# Side-chain swaps in a minibinder against a DUF2867 protein

The target is a DUF2867 domain-containing protein from a candidate division NC10 bacterium, or possibly one domain of it: MPGGGRIDPADHLRRPWRVHALAAAERLALHDVWEVATPLAPGVTLAAWLEAFRGEPRSLASRALFGVRAALGRVLRLDPGSAGFVAAYQEPDEQLFRIANRTVTAFLHVSVADRRPRLAVYVRPKGRLGRAYMQLIEPFRRWVVYPAMLAAGGRAAVRLNRDHPSPRPLP

The starting design is a 77-residue minibinder with three helices: ESSEEFERFFERELREYLREVRRARNADEIILAFIKFLLKLARYILENGDDGEDAREGIEAIQDIFDFPFSFFFLFR

This is the structural model for those sequences.
């Protein structure tokens, strides 16, 4: 079962997220929004979901990517594991992470809307190389990265919801 | 501040990669196309492996490429 899907970015833009002012200030455009299909039970917070999501087992695709990176790092003497996204803010219904390098500035916005977790990406590609880089990663993001992340996010939601069951009426 | 030669190489290989992706029937074929692109980029770096600008540009590009996908996977520790 798929763990969720891509949703219309206009829905995300209409909501009064704090990220919008920050994205405008850095001239990032909303690129895509992905939503976990399983809604969080009452009492399950975004922070709890994100922690559970980070603890999910790595997908085969993720393990393969780490393996390729390790092999290339040995051959090309790449720096080991860079920081990547850095936390910018953490609020009860939204958290923001930021990365900047020579090809792109991007936000990863993690939020909960209508009890469903969301992963939204805001991006500003830098020059021709940045635009080419975005074309390179887009099919990989759509077909490999987001399916794995949504599946893991869905499993995390299911697990947390079992720990927060709704009371049943007594007969 | 990338060299024009590196940018032409990158864009040429990107066009081939995108052609392979259009023909891909599943995620595994997309992963293979992506790995193939990375290996071509690694070959470019090794073939220009002195302290030249093209080698530095290639190394920085691979690091940028891995930073972005790992950033999306940072939740999978």
């Amino acid at each position: 079962m798929p763990g969720g899907g891509r949703i219309d970015p206009a829905d995300h833009l209409r909501r009064p997220w704090r990220v919008h002012a920050l994205a405008a200030a850095e001239r990032l455009a909303l690129h895509d929004v992905w939503e976990v299909a399983t809604p969080l039970a009452p009492g399950v917070t975004l922070a709890a979901w994100l922690e559970a999501f980070r603890g999910e087992p790595r997908s085969l695709a993720s393990r393969a990517l780490f393996g390729v990176r390790a092999a290339l790092g040995r051959v090309l003497r790449l720096d080991p594991g860079s920081a990547g996204f850095v936390a910018a803010y953490q609020e009860p219904d939204e958290q923001l992470f930021r990365i900047a390098n020579r090809t792109v500035t991007a936000f990863l916005h993690v939020s909960v809307a209508d009890r469903r977790p969301r992963l939204a990406v805001y991006v500003r590609p830098k020059g021709r190389l940045g635009r080419a880089y975005m074309q390179l990663i887009e099919p990989f993001r759509r077909w490999v990265v987001y399916p794995a992340m949504l599946a893991a996010g869905g499993r995390a939601a299911v697990r947390l919801n079992r720990d927060h069951p709704s009371p049943r009426p007594l007969p | 501040e990338s060299s024009e030669e590196f940018e032409r190489f990158f864009e040429r290989e990107l066009r081939e990669y995108l052609r392979e992706v259009r023909r891909a029937r599943n995620a595994d074929e997309i992963i293979l196309a992506f790995i193939k692109f990375l290996l071509k980029l690694a070959r470019y770096i090794l073939e220009n492996g002195d302290d030249g600008e093209d080698a530095r540009e290639g190394i920085e590009a691979i690091q940028d490429i891995f930073d972005f996908p790992f950033s999306f996977f940072f939740l999978f520790r």

The site is largely hydrophobic. Binder helix 1 follows the target helix bearing L129, A132 and L136, while helix 2 meets target L76, F140 and V144. Helix 3 reaches target R102, Y133, F85 and M149. All structures and outcomes here come from computation, and none has been measured.

Each candidate is compared with the parent, the best design so far, and its swaps are kept only if it is predicted to bind better. Residues belong to the binder unless marked as the target's.

1. What do L14I and I65V do together? They bring a predicted loss. In helix 1, I14 keeps target A132 and L136 but loses target Q135, while V65 in helix 3 retains target Y133 and L136. Altered branching or reduced size may loosen the fit around target L136.

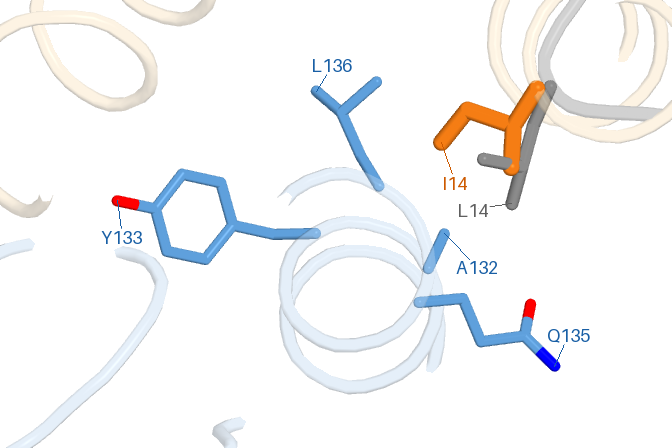
L14I, with the old side chain gray, the new one orange, and target A132, Y133, Q135 and L136 blue. Only one of the repeated predictions is pictured each time, with dashes for its possible hydrogen bonds; the text counts only contacts that most of the models share.

2. How does L46K fare in helix 2? Predicted binding is about the same. Lysine rests against target L76 as leucine does, so its long hydrocarbon stem probably stands in for the leucine.

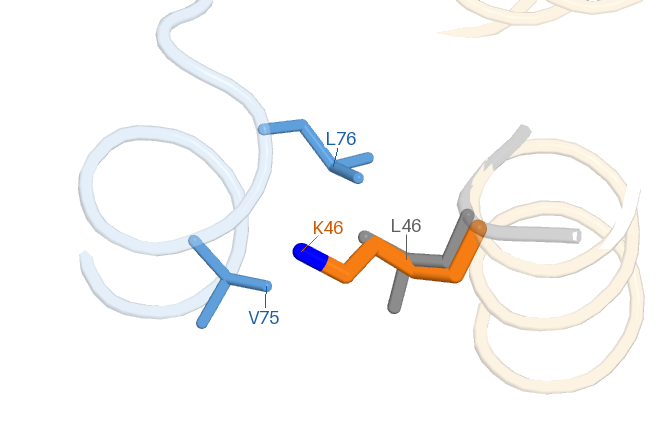
L46K beside target V75 and L76.

3. What follows from F10M, E11I, E60R and F66E? The predicted loss is large. In the parent, F10 touches target L129 and A132, E11 and E60 form salt bridges with target R128 and R102 respectively, and F66 lies against target R69. The candidate cannot be placed reliably, so its contacts are unknown, though removing acidic partners for the arginines plausibly contributes.

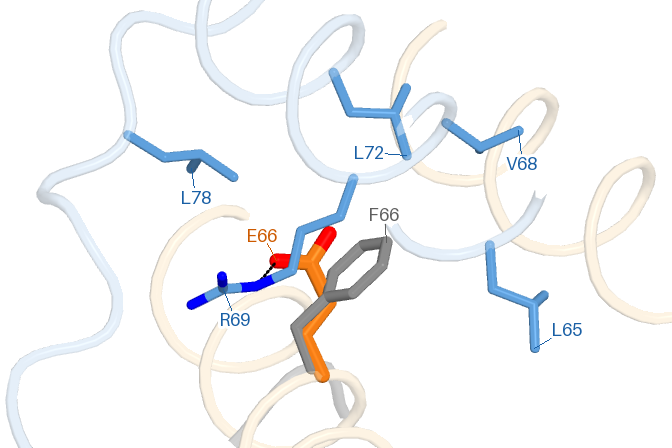
F66E with target L65, V68, R69, L72 and L78.

4. Does F6V make a difference? Yes, it is predicted to bind worse. F6 in helix 1 leans on target L129, whereas valine makes no lasting contact and is probably too short to reach. Farther away, E57 and D64 lose their salt bridges to target R102.

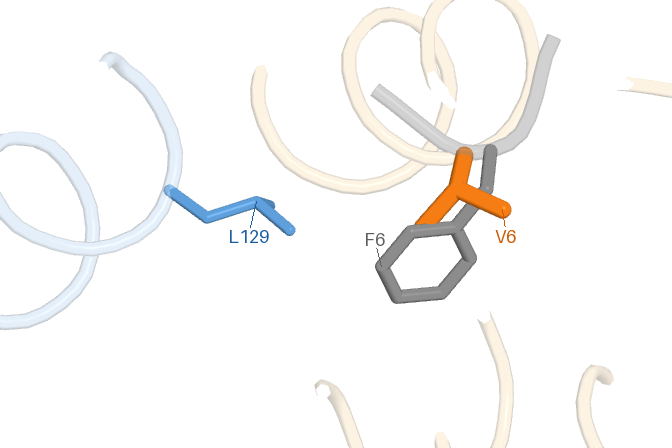
F6V and target L129.

5. What happens with S71E in helix 3? The predicted effect is neutral. Serine touches target F85, while glutamate reaches target L108 and M149, forms a salt bridge with target R141 and hydrogen-bonds to target Y146. The cost of partly burying a charge may cancel the value of these contacts.

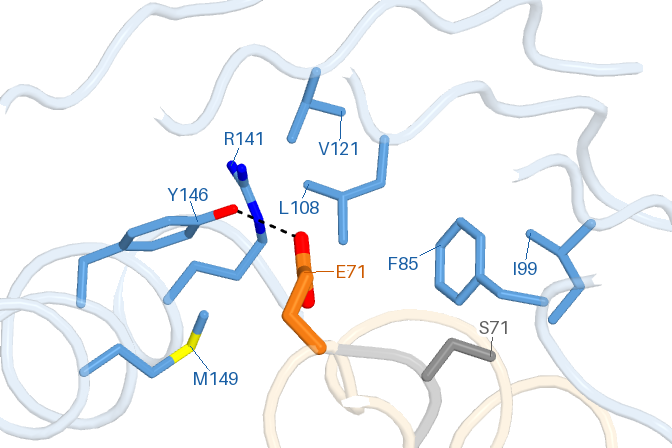
S71E among target F85, L108, R141, Y146 and M149.

6. How do Y17M and F72W compare with the parent? The calculation strongly disfavors them. M17 in helix 1 touches target L136 and F140 but lacks tyrosine's hydrogen bond to the target L136 backbone. W72 in helix 3 meets target L108, L119 and M149 and hydrogen-bonds to target Y146. The lost bond, the bulkier ring or both could be responsible.

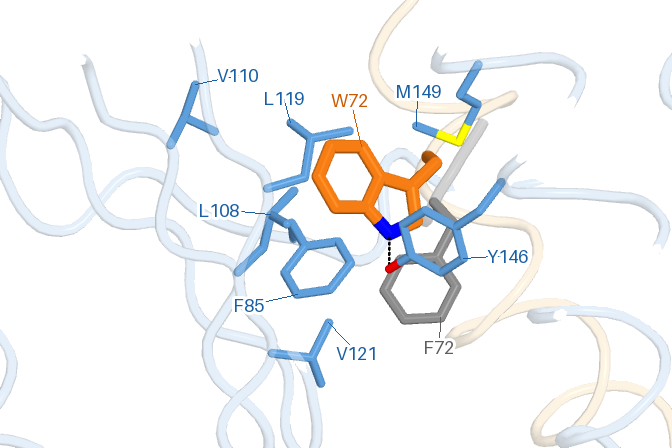
F72W with target F85, L108, L119, Y146 and M149.

7. What is the effect of F70L? It gives a predicted gain and becomes the parent. Phenylalanine at this helix 3 position only grazes target L65, whereas leucine settles against target L65, F66 and R69. The smaller, branched side chain apparently fits this helical surface better than a flat ring.

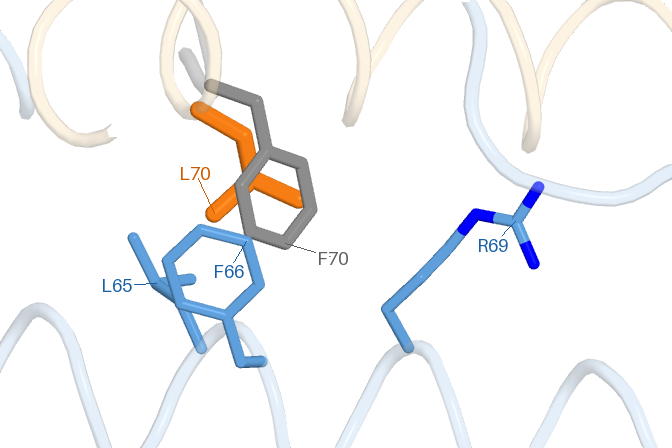
F70L beside target L65, F66 and R69.

8. Where do F72Q and R77Q lead? The candidate is predicted to bind better, and both swaps are kept. Q72 retains target F85, Y146 and M149 but gives up target L108, V121 and V145. At the binder's tail, Q77 makes only faint contact but removes a positive charge near target R58. Relief of that repulsion may help, although neither swap is tested alone.

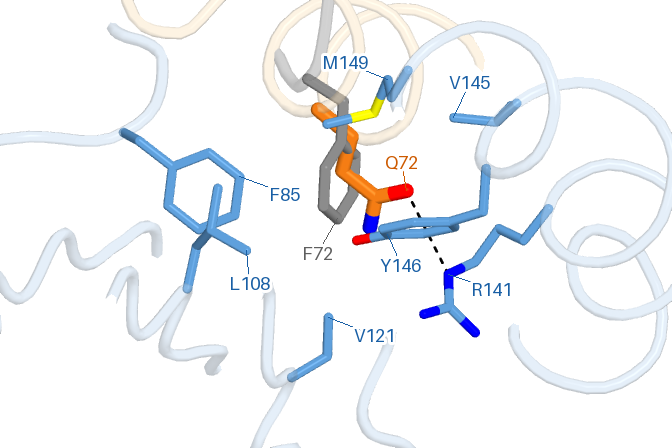
F72Q among target F85, L108, V121, V145, Y146 and M149.

9. What about S2Y, E7V, D64Q and F74N? The predicted effect is positive, making this the new parent. Y2 reaches target R102, T103 and L129, where serine has no stable contact. V7 trades a salt bridge with target R128 for packing, while E4 picks up a bridge to that arginine. Q64 loses the salt bridge to target R102 but hydrogen-bonds to target T103, and N74 still touches target F66. The added surface at the N-terminus is one possible source of the gain.

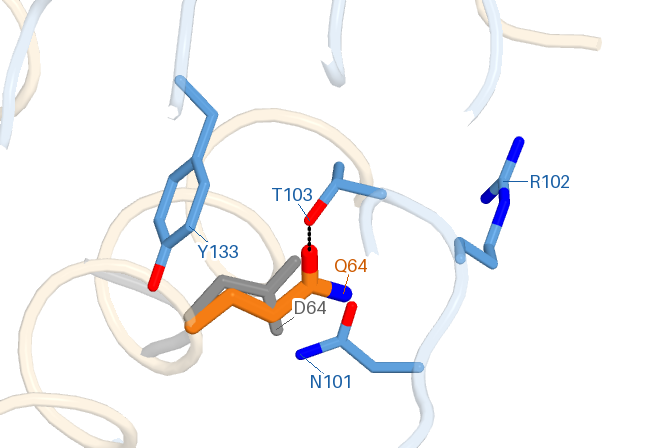
D64Q with target N101, R102, T103 and Y133.

10. How does helix 3 respond to P69L and F73L? The calculation favors the pair, which is carried forward. Proline touches only target L65, while L69 also reaches target I137, F140 and R141. L73 keeps target A61, S62 and V145 but releases target L65, A148 and M149. Replacing proline may both fill hydrophobic space and steady the helix, though the credit cannot be divided.

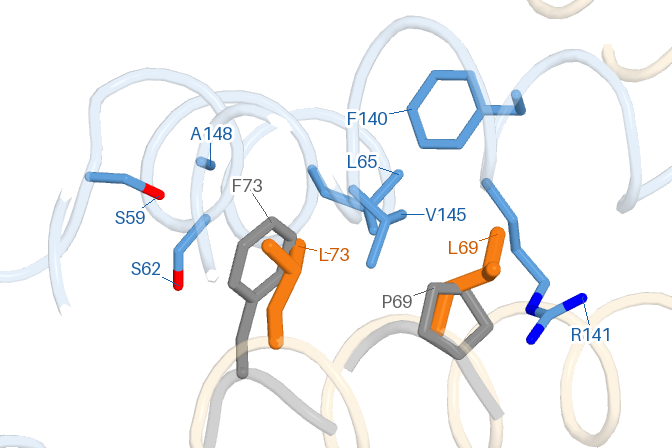
F73L and P69L with target S62, L65, F140, R141, V145 and A148.

11. What comes of Y2V with Y17S? This candidate is predicted to bind far worse. V2 holds target L129 but loses target R102 and T103. S17 scarcely reaches target L136, losing the backbone hydrogen bond there and the contact with target P139. As in candidate 6, replacing Y17 accompanies a large loss, which suggests a role for it without isolating one.

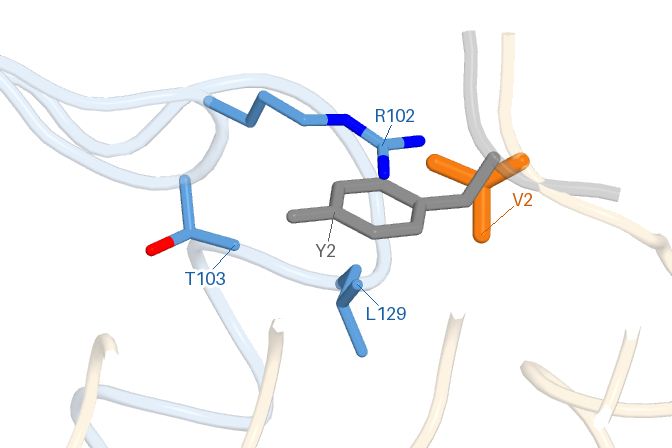
Y2V near target R102, T103 and L129.

12. How do F34L, Q63E, Q64D and Q77N fare? The predicted effect is negative. L34 still meets target L136 and F140, and N77 shifts from target R54 to target R58. E63 brings a negative charge close to target D79, while D64 loses the hydrogen bond to target T103. That repulsion and the missing bond are both plausible causes.

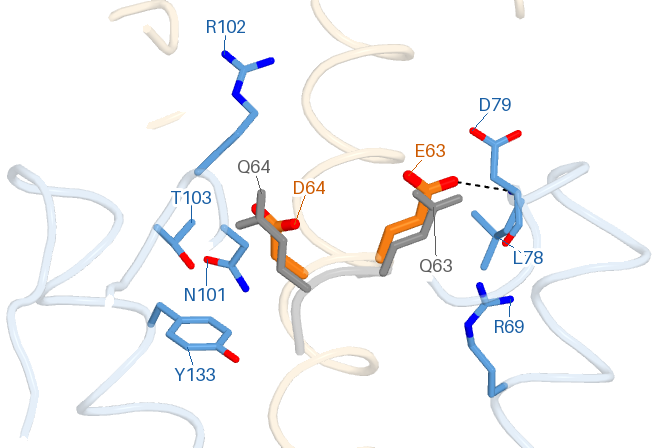
Q64D and Q63E with target L78, D79, N101, T103 and Y133.

13. What results from N74E and L75F? A predicted loss follows. E74 exchanges a hydrogen bond to target S62 for a salt bridge with target R58. In the tail, F75 leaves target F53 and M149 for target F97, L108 and V110. S71 also loses its hydrogen bond to the target F85 backbone, so the new contacts may come at the price of unsettling helix 3.

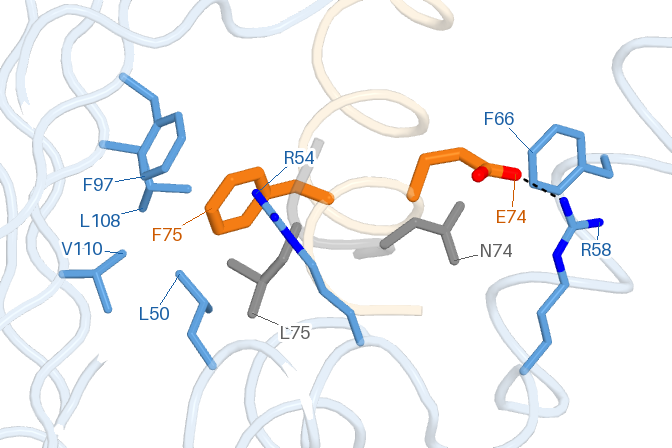
L75F and N74E with target R54, R58, F66, F97, L108 and V110.

14. Do L39F and L75G shift the balance? Predicted binding stays about level. F39 in helix 2 gains a contact with target L72. G75 loses leucine's contacts with target L50, F53 and M149 but keeps the backbone hydrogen bond to target R54. The swaps might offset each other, or each might matter little.

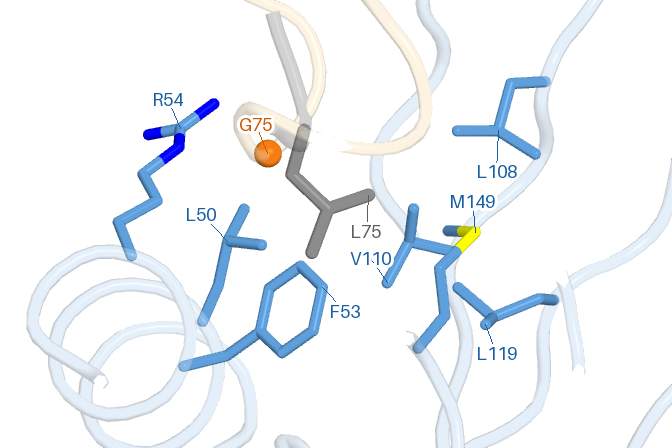
L75G among target L50, F53, R54 and M149.

15. What do F10L, L18I, F34Y and F68P produce? They produce a large predicted loss. F68 sits among target F85, I99, V104, A106, Y133 and I137, of which proline keeps only I99. L10 and I18 merely brush target L129 and Q135 respectively, while Y34 adds target L65. Emptying the pocket around F68 and putting proline into helix 3 probably hurts, as may the thinner packing along helix 1.

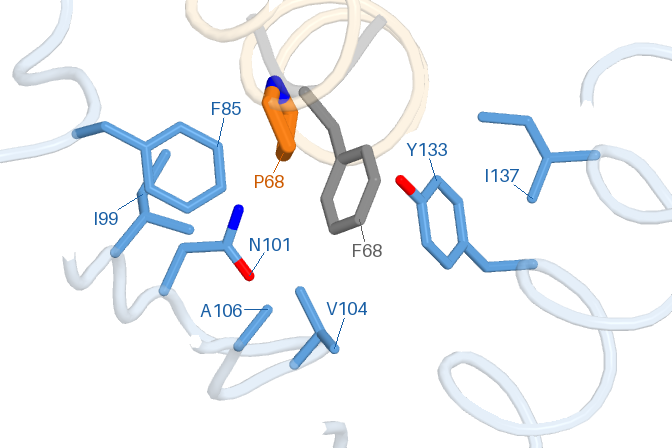
F68P with target F85, I99, V104, A106, Y133 and I137.

16. How does the combination of Y2Q, F10Y, E60P and L70F perform? It is heavily disfavored by the calculation. Q2 has no lasting hold on the target, Y10 loses target Y133, and P60 gives up the salt bridge to target R102 and may distort helix 3. F70 adds a contact with target R69, yet reverses the swap favored in candidate 7. Several of these changes could contribute.

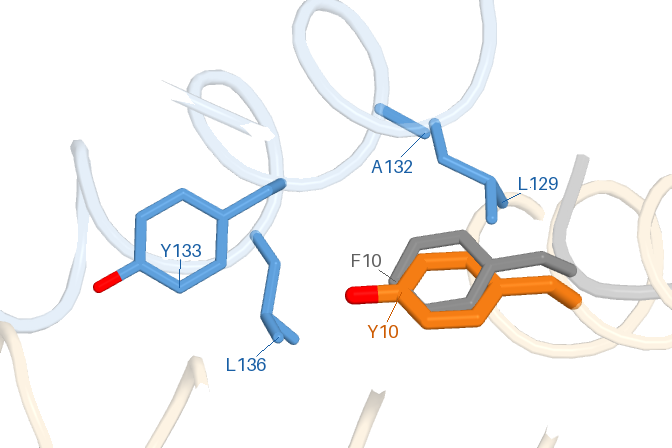
F10Y beside target L129, A132, Y133 and L136.

17. What does L75G do alone? It leaves predicted binding essentially unchanged, so the parent keeps leucine. The contacts with target L50, F53 and M149 again vanish while the backbone hydrogen bond to target R54 survives. This side chain appears dispensable, which suggests that L39F also does little in candidate 14.

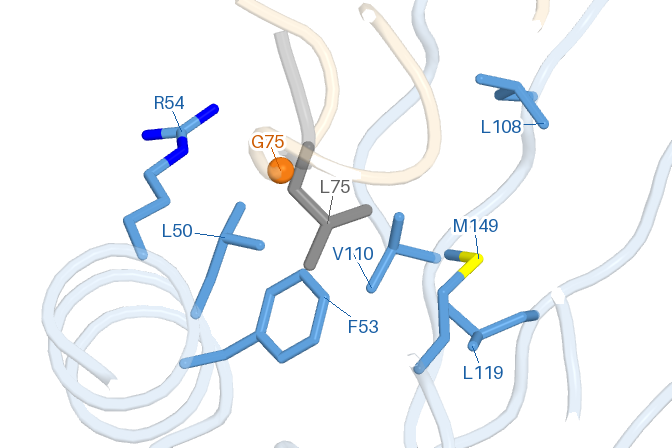
L75G with target L50, F53, R54, L108 and M149.

The best design is candidate 10, which is predicted to bind far better than the start and has a confidently modelled interface. It carries S2Y, E7V, D64Q, P69L, F70L, F72Q, F73L, F74N and R77Q.

Its sequence is: EYSEEFVRFFERELREYLREVRRARNADEIILAFIKFLLKLARYILENGDDGEDAREGIEAIQQIFDFLLSQLNLFQ

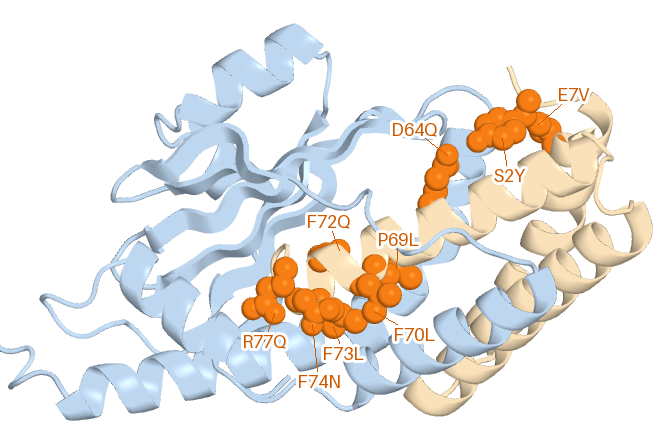
The final complex, with the target pale blue, the binder pale orange and side chains that differ from the start as orange spheres.

Against this target, the predictions favor a close-fitting hydrophobic center on helix 3, with F68 in the pocket by target I99 and Y133 and leucines at 69 and 70 around target L65. Along the target surface from L129 to P139, they favor aromatic residues at 2, 6, 10 and 17, with leucine at 14 and a hydroxyl at 17 that can reach the target backbone. Single swaps support F6 and L70, while the other preferences are inferred from combinations.

Around this center, the favored design places glutamates near target R102 and R128 and neutral polar residues at 63, 64, 72, 74 and 77. Positions 46, 71 and 75 tolerate the single swaps tried. The predictions argue against like charges near target R58 or D79, proline in helix 3, and shrinking the aromatic side chains that face target L129 and L136.